User: The target is a DUF306 domain-containing protein from the Terrabacteria group: MLGLAACTGGAATPAPSSPPASADPATGLDGRTFLSTGATGATLVPGSQVRIAFAGGNIAANAGCNSMSGSYTIVGDRLDVDLLAMTEMACEEPLMAQDGWVAALLDGATITLDGDTLTLAKDGVALTLQDREVADPDRPLLGTRWVVDGLISGDAVSSVPQGVTAALVFADGRVDVEAGCNTGSGTVRIDGATIVFGPIALTKMACGEAAMAVEQAVTTVLTGEAGYAIEAGSLTLTNGAAGLMLRAAP

The starting minibinder has 66 residues: MKYLRVIRKDGKWRVFNDKGSIEINEDQIQALLRYLKNGTPDEDFFKLMKRLQKAGIKIKIIDEDK

Backbone model:
């Protein structure tokens, strides 16, 4: 009763009330990230996720295997995307097929935004997504097992080699470190978006070249001060030209 | 058309900004690399996107591993 009475229009013939949470697509997408929850007319691969972020007239999406980015505008209720970049990684065939239909959908999809739910629809395919802040909130820095999956050095990033595991856990003013070959710990202090590392004491085993190289990269980032940022299950540590990309363990 | 080139070779992504021909800073390069590696855009990535959009520049990705 209360909400319906408040939504009655002032014209001589009352218009149907609109839900206030049904945001204008042109203004309701900005600054938000949406994660897929389902699809009709196409197959959303079980265990995969489409992620779409909108910011300042730009769009960035990961379709489960490949990523695409560019600028967007909205004409009426239709999404108009001009891609600046698109990866072409090889994944399992169902995920590559998903890249294809997601990319096709982004080119001219009809937008419906209802609160936290975004629907993109075109040519009998509909993708339903939920706001990331509801679907996949940021993991806490403290207590999470952060597994290293990327090593940044200057103008390049590489994966952690097969068979090598590096991981960090921050707790109780300390970091526990699996550095690839050796393990250990040291003190930390969290100061805003900065982590201040005390000396880290590691075991002193000798391992193969790949594990020792990862250890060197990890320990370089964990020296002095590093900036950190968390987005959902992703943690980034940055220390000058060096950095780590980490993923929260399940 | 101007392009910021990115090459993937031997599992490694590398950005090529030949002699600084496009004005981008190291934080933006690293944000681009993170995005390409695992699809994680952040504020610095979107700052790069805005700069490229205004300048009419696209990103050309060359995957030498496929």
């Amino acid at each position: 009763m209360l909400g319906l009475a408040a939504c009655t229009g002032g014209a001589a013939t009352p218009a149907p009330s609109s839900p206030p949470a049904s945001a204008d697509p042109a203004t309701g997408l900005d600054g938000r990230t949406f994660l897929s929850t389902g699809a009709t007319g196409a197959t959303l691969v079980p265990g995969s996720q489409v992620r779409i972020a909108f910011a300042g007239g730009n769009i960035a999406a990961n379709a489960g295997c490949n990523s695409m980015s560019g600028s967007y505008t909205i004409v009426g209720d239709r999404l108009d995307v001009d891609l600046l970049a698109m990866t072409e990684m090889a994944c399992e065939e169902p995920l590559m097929a998903q890249d294809g239909w997601v990319a096709a959908l982004l080119d001219g999809a009809t937008i419906t935004l209802d609160g936290d739910t975004l629907t993109l629809a075109k040519d009998g395919v509909a993708l339903t997504l939920q706001d990331r802040e509801v679907a996949d909130p940021d993991r806490p820095l403290l207590g999470t097992r952060w597994v290293v999956d990327g090593l940044i050095s200057g103008d390049a990033v590489s994966s952690v080699p097969q068979g090598v595991t590096a991981a960090l856990v921050f707790a109780d003013g300390r970091v526990d470190v699996e550095a690839g070959c050796n393990t250990g710990s040291g003190t930390v202090r969290i100061d805003g978006a900065t982590i201040v590392f005390g000396p880290i004491a590691l075991t002193k085993m000798a391992c193969g070249e790949a594990a020792m190289a990862v250890e060197q990269a990890v320990t370089t980032v964990l020296t002095g001060e590093a900036g950190y940022a968390i987005e959902a299950g992703s943690l980034t540590l940055t220390n000058g030209a060096a950095g780590l990309m980490l993923r929260a363990a399940p | 058309m101007k392009y910021l080139r990115v090459i993937r070779k031997d599992g490694k992504w590398r950005v090529f900004n030949d002699k600084g021909s496009i004005e981008i800073n190291e934080d933006q390069i690293q944000a681009l690399l993170r995005y390409l590696k695992n699809g994680t855009p952040d504020e610095d990535f979107f700052k790069l996107m805005k700069r490229l959009q205004k300048a009419g520049i696209k990103i050309k990705i060359i995957d030498e591993d496929k």

Where do they meet?

Advisor: Mostly along the target's strands. The binder's second strand pairs with target Asp155 and Val157, and its first helix lies across target Ile152 and Met245. Its second helix covers target Asn58, Ala60 and Ser69, while its third strand runs beside target Leu84 to Glu88. Every structure and binding verdict here comes from computation, not measurement.

User: The first round makes Arg34Glu and Ile57Lys in the binder. Arg34, in the first helix, rests against target Ile152, Thr236 and Met245, and loop residue Ile57 grazes target Leu84. Would the binder bind better or worse?

Advisor: Far worse, by prediction, so the start remains the working design. The variant has no reliable placement from which to read new contacts. A short, charged glutamate may suit that largely hydrophobic patch poorly, but either substitution could be responsible.

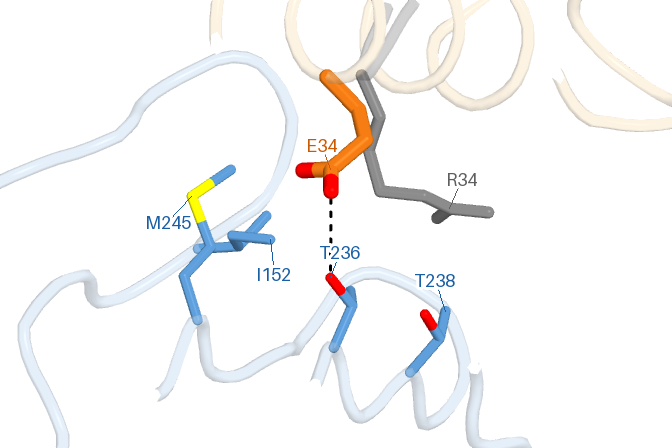
Arg34Glu, with the old side chain gray, the new one orange, and target Ile152, Thr236, Thr238 and Met245 blue. In every panel, a dashed line is a polar contact in that particular model; the text goes by what most predictions agree on, which may be fewer bonds.

User: Next come Gly11Thr and Ile59Phe. Loop residue Gly11 brushes target Val157 to Ser159. Ile59, in the third strand, pairs its backbone with target Leu84 and touches target Ala85. Does the binder bind more or less avidly?

Advisor: Much less avidly, the prediction suggests, and its position becomes uncertain. Threonine might restrict a turn that needs glycine's flexibility, or the phenyl ring might crowd the strand pairing.

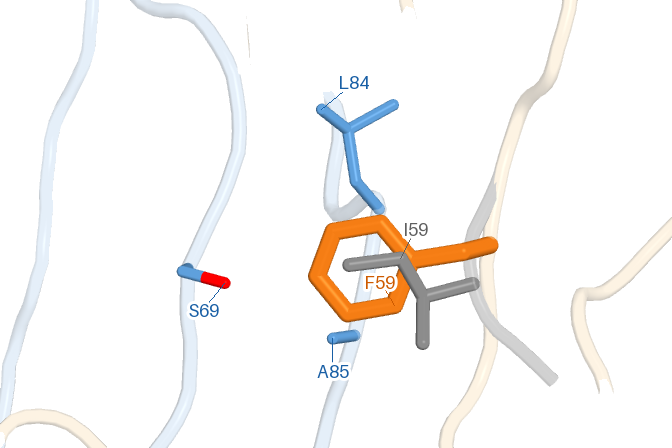
Ile59Phe overlaid on the earlier pose, near target Ser69, Leu84 and Ala85.

User: Lys66, at the binder's tail, forms a salt bridge with target Glu88. Is Lys66Arg an improvement or a regression?

Advisor: A predicted regression, with no dependable bound arrangement. Arginine keeps the positive charge, so the original contact doesn't explain the loss.

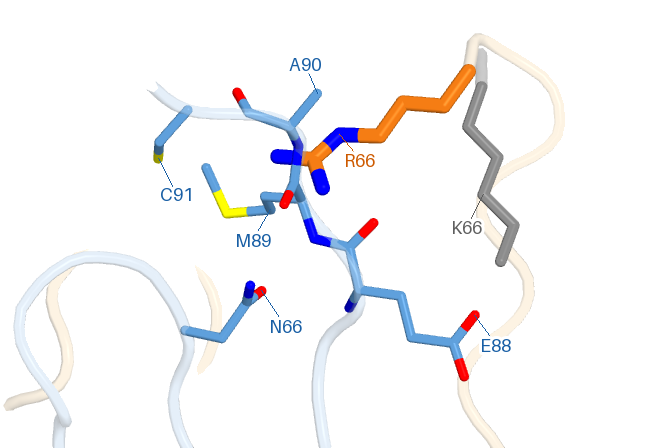
Lys66Arg overlaid on the earlier pose, near target Asn66, Glu88 and Met89.

User: Lys58, in the binder's third strand, leans on target Leu84. Does Lys58Ile improve binding, or is it a liability?

Advisor: It's a large liability in the model, which no longer settles on a pose. Isoleucine beside leucine sounds compatible, but lysine's charge or flexibility may matter more along this acidic stretch of the target.

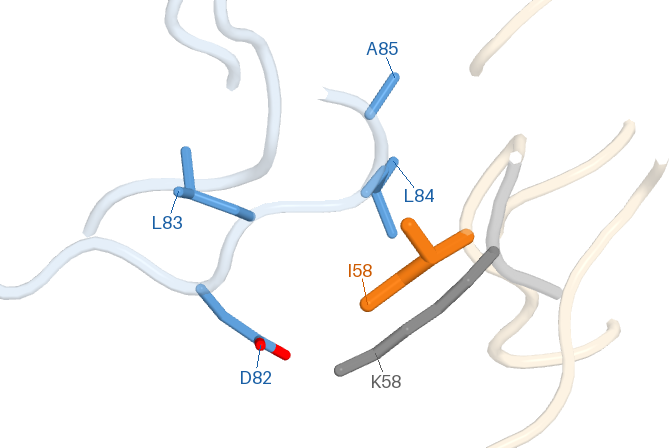
Lys58Ile overlaid on the earlier pose, near target Asp82, Leu83, Leu84 and Ala85.

User: Now Lys58Ile, beside target Leu84, comes with Pro41Tyr, which replaces a binder loop proline touching target Ala60. Does the pair sacrifice binding strength?

Advisor: Yes, much of the predicted strength goes, and the docking is uncertain. Lys58Ile is damaging alone, so this shows only that the tyrosine fails to rescue it.

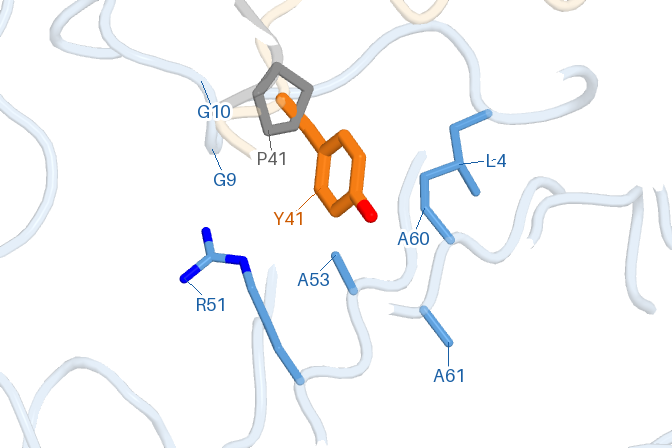
Pro41Tyr near target Arg51, Ala53, Ala60 and Ala61.

User: Lys12, in the binder's second strand, contacts target Ala156 and Ser158. Lys37, in its first helix, hydrogen-bonds to target Ser159 and the Asp149 backbone, and lies against target Met245. Would binding be better or worse after Lys12Arg and Lys37Leu?

Advisor: Far worse, apparently, with no convincing complex predicted. Leucine cannot make lysine's side-chain hydrogen bonds, a plausible cause, although Lys12Arg may contribute.

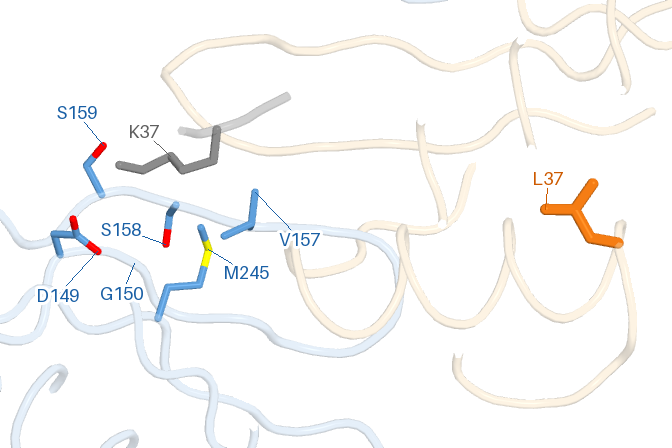
Lys37Leu overlaid on the earlier pose, near target Asp149, Ser159 and Met245.

User: Phe46, in the binder's second helix, covers target Ala53, Ala55, Asn58 and Ala60. After Phe46Ile, is binding more or less avid?

Advisor: Far less avid, as modelled, and the pose is unresolved. These small target residues probably offer a shallow surface that a flat ring covers better than a shorter, branched side chain.

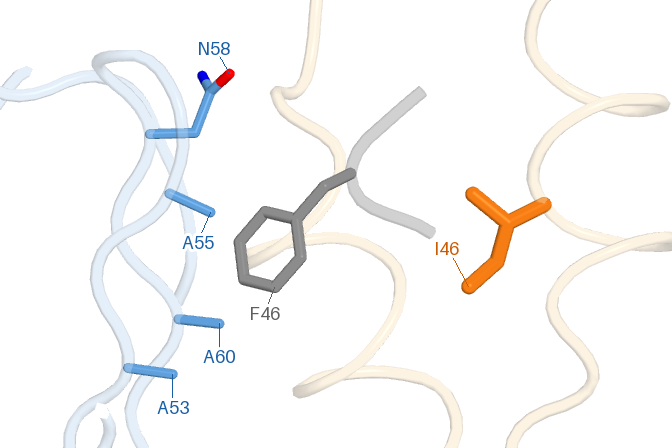
Phe46Ile overlaid on the earlier pose, near target Ala53, Ala55, Asn58 and Ala60.

User: Gln30, in the binder's first helix, touches target Ile152 and hydrogen-bonds to the target's Ala241 backbone. Binder Ile59 still pairs with target Leu84. Is Gln30Lys with Ile59Val an improvement or a regression?

Advisor: A large predicted improvement, and both substitutions enter the working design. The pose shifts. Lys30 stays against target Ile152 but bonds to the target's Gly240 backbone, while Val59 pairs with the backbone of target Glu88 and contacts target Thr87.

Elsewhere, binder Gly11 gains a backbone hydrogen bond with target Ser159, Lys37 a salt bridge with target Asp149, and Pro41 a contact with target Ala53. Binder Leu33 leaves target Asp155, Arg34 leaves target Ile152, and Tyr35 loses its bond to target Met68. The new strand pairing may seat the whole binder better, but neither substitution can be credited alone.

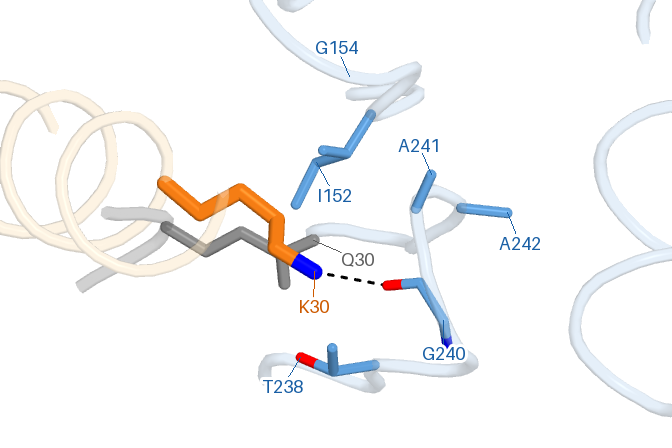
Gln30Lys near target Ile152, Gly240 and Ala241.

User: Ile29, in the binder's first helix, contacts target Asp155, and Phe46 now sits on target Asn58, Ile59 and Ala60. Does Ile29Gln with Phe46Ile improve binding, or is it a liability?

Advisor: It's computed to be a severe liability, leaving no trustworthy pose. Losing the ring probably hurts again, which obscures any effect of the polar glutamine.

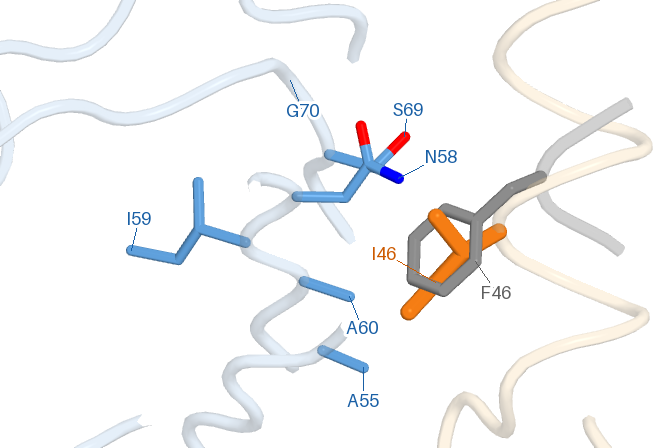
Phe46Ile near target Asn58, Ile59, Ala60 and Ser69.

User: Binder loop residue Thr40 only skims target Glu231, and Lys66 now has no stable partner. Do Thr40Lys and Lys66Arg sacrifice binding strength?

Advisor: Yes, predicted strength falls sharply, and the binder's placement is unclear. Lysine near glutamate might look attractive, and these sparse contacts don't explain the result. Lys66Arg is also unfavorable alone in the starting design, so the blame can't be pinned on Lys40.

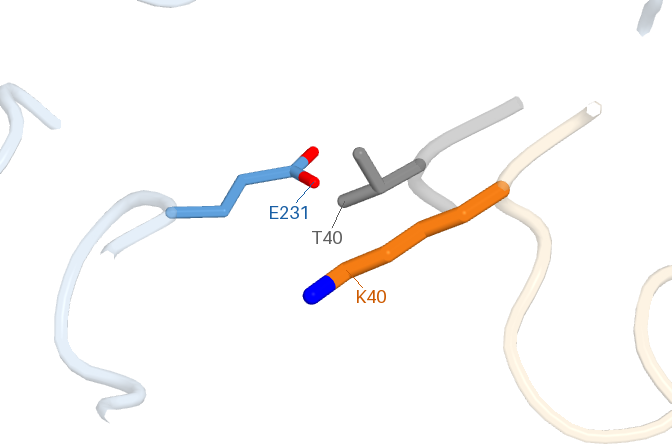
Thr40Lys near target Glu231.

User: Phe46Tyr adds a hydroxyl to the binder's ring over target Asn58, Ile59 and Ala60. Would it bind better or worse?

Advisor: Far worse, according to the prediction, with no well-defined complex. Being aromatic is apparently not enough. The hydroxyl may lack room, or be buried without a hydrogen-bond partner.

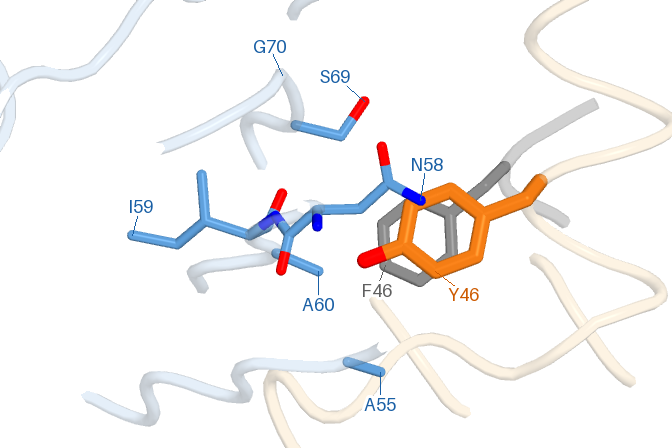
Phe46Tyr overlaid on the earlier pose, near target Asn58, Ile59, Ala60 and Gly70.

User: Binder loop residue Ile57 now makes no consistent target contact. After Ile57Val, does the binder bind more or less avidly?

Advisor: Much less avidly, it seems from the model. Val57 also stays clear of the target, while binder Lys37 gains packing and a hydrogen bond to the backbone at target Asp149. Those contacts don't account for the drop. Perhaps the missing methyl group supports the binder's own fold.

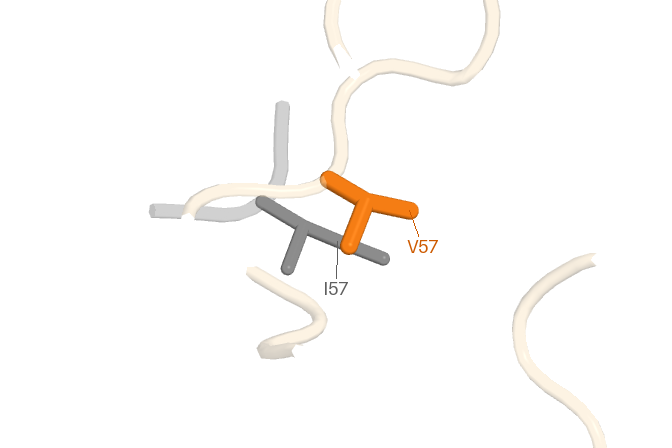
Ile57Val, with no target residue close enough to draw.

User: Arg34, in the binder's first helix, currently rests on target Thr236. Is Arg34Ile an improvement or a regression over the working design?

Advisor: An improvement in predicted binding, and it is carried forward. Ile34 nestles against target Ile152 and Met245, and binder Asn38 also gains contact with that methionine. Binder Lys37 trades its salt bridge with target Asp149 for packing and a hydrogen bond to that residue's backbone, while Lys12 loses contact with target Ser158. A hydrophobic side chain likely matches this patch better than a charged one, which also fits the earlier round containing Arg34Glu.

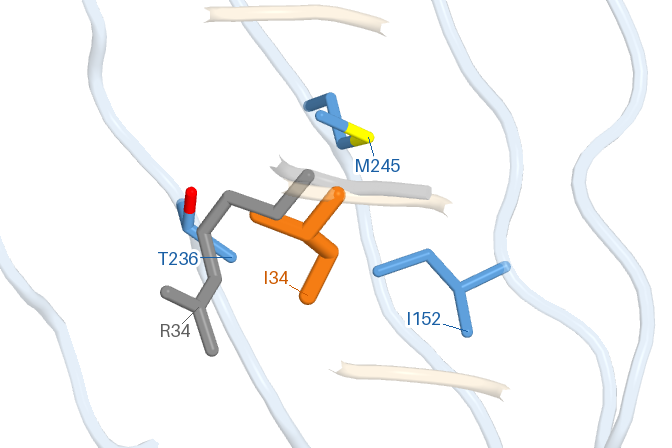
Arg34Ile near target Ile152, Thr236 and Met245.

User: Binder Thr40 now touches and hydrogen-bonds to target Glu231, and Phe46 remains on target Asn58, Ile59 and Ala60. Does Thr40Lys with Phe46Tyr improve binding, or is it a liability?

Advisor: It's a major predicted liability, and no pose is credible. Tyrosine could explain that by itself, though giving up threonine's hydrogen bond may add to the cost.

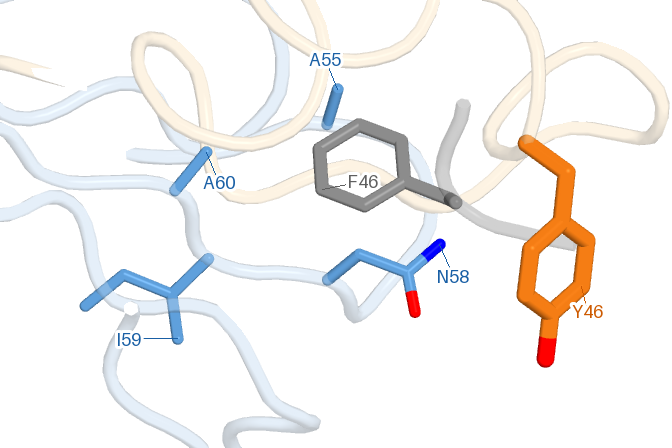
Phe46Tyr overlaid on the earlier pose, near target Ala55, Asn58, Ile59 and Ala60.

User: Suppose Phe46Tyr, over that same patch, comes with Gln53Lys. Gln53, further along the binder's second helix, contacts target Leu83 and Ala85. Is binding strength sacrificed?

Advisor: Yes, a large loss is expected, and the binder cannot be placed reliably. Tyrosine is again the likely culprit, so lysine's own effect remains unknown.

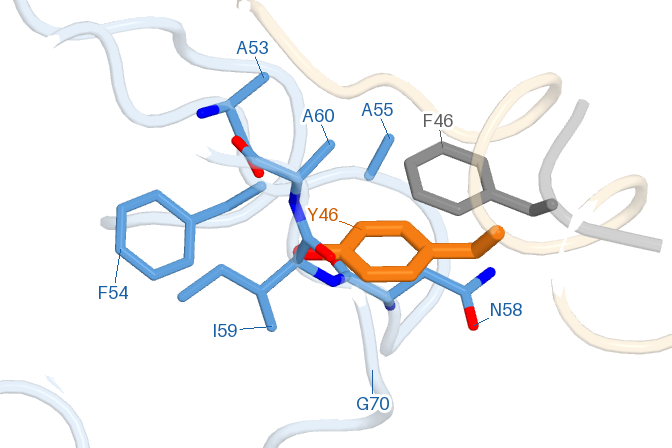
Phe46Tyr overlaid on the earlier pose, near target Ala53, Phe54, Asn58 and Ala60.

User: Tyr35, in the binder's first helix, lies against target Ala60 and Ser67 and hydrogen-bonds to the target's Ala61 backbone. Phe46 shares the contact with target Ala60. Would binding be better or worse after Tyr35Leu and Phe46Ile?

Advisor: Far worse in the prediction, without a clear bound position. Removing both rings probably leaves this strand surface poorly covered, and leucine cannot replace tyrosine's hydrogen bond. Since Phe46Ile hurts alone, the cost of Tyr35Leu is uncertain.

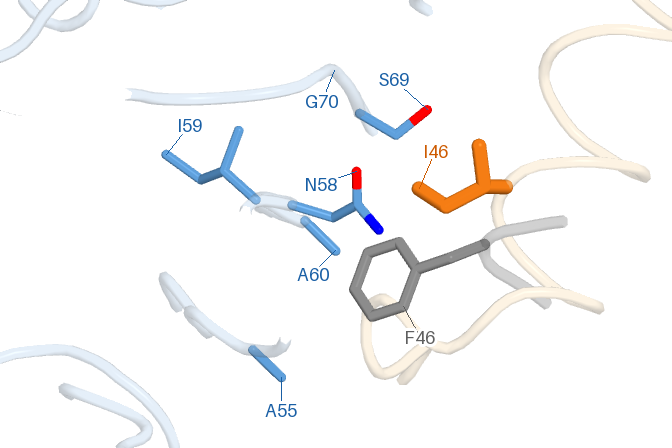
Phe46Ile near target Ala55, Asn58, Ile59 and Ala60.

User: Ile61, in the binder's third strand, contacts target Thr87 and Met89 and pairs its backbone with target Glu88. After Ile61Tyr, is binding more or less avid?

Advisor: Far less avid, by prediction, with the pose in doubt. The larger ring may crowd its neighbors and disturb the strand pairing.

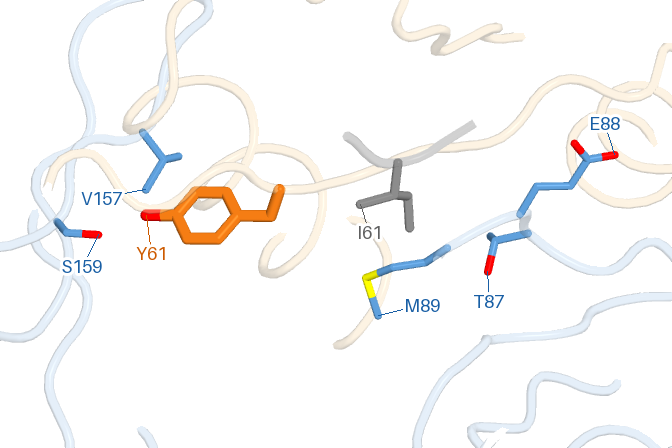
Ile61Tyr overlaid on the earlier pose, near target Thr87, Glu88 and Met89.

User: Which design comes out best overall?

Advisor: The one carrying Gln30Lys, Arg34Ile and Ile59Val. Its interface is modelled with confidence, and it is predicted to bind far better than the start.

Its sequence is: MKYLRVIRKDGKWRVFNDKGSIEINEDQIKALLIYLKNGTPDEDFFKLMKRLQKAGIKVKIIDEDK

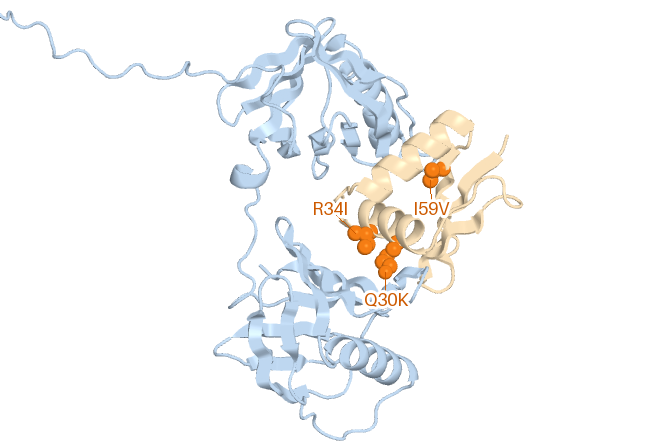
The final complex, with the target pale blue, the binder pale orange, and the side chains changed from the start as orange spheres.

User: What does this target want from a binder?

Advisor: The predictions favor backbone pairing along two stretches: binder Gly11 and Trp13 with target Ser159 and Val157, and binder Val59 and Ile61 with target Glu88. Compact, branched side chains seem to suit positions 59 and 61, next to a Lys58 that forms a salt bridge with target Glu88.

On the binder's first helix, they favor hydrophobic Ile34 against target Ile152 and Met245. Around it are Lys30, supported only together with Val59, and Tyr35 and Lys37, which combine packing with hydrogen bonds to the target's backbone. On the second helix, they favor phenylalanine at 46 over target Asn58, Ile59 and Ala60, since every variant with isoleucine or tyrosine there fares far worse.

The predictions also argue against Lys58Ile and bulky Ile61Tyr, and less directly against glutamate at binder position 34. Even the conservative Ile57Val and Lys66Arg lower predicted binding, so a mild substitution at the edge of this interface should not be assumed harmless.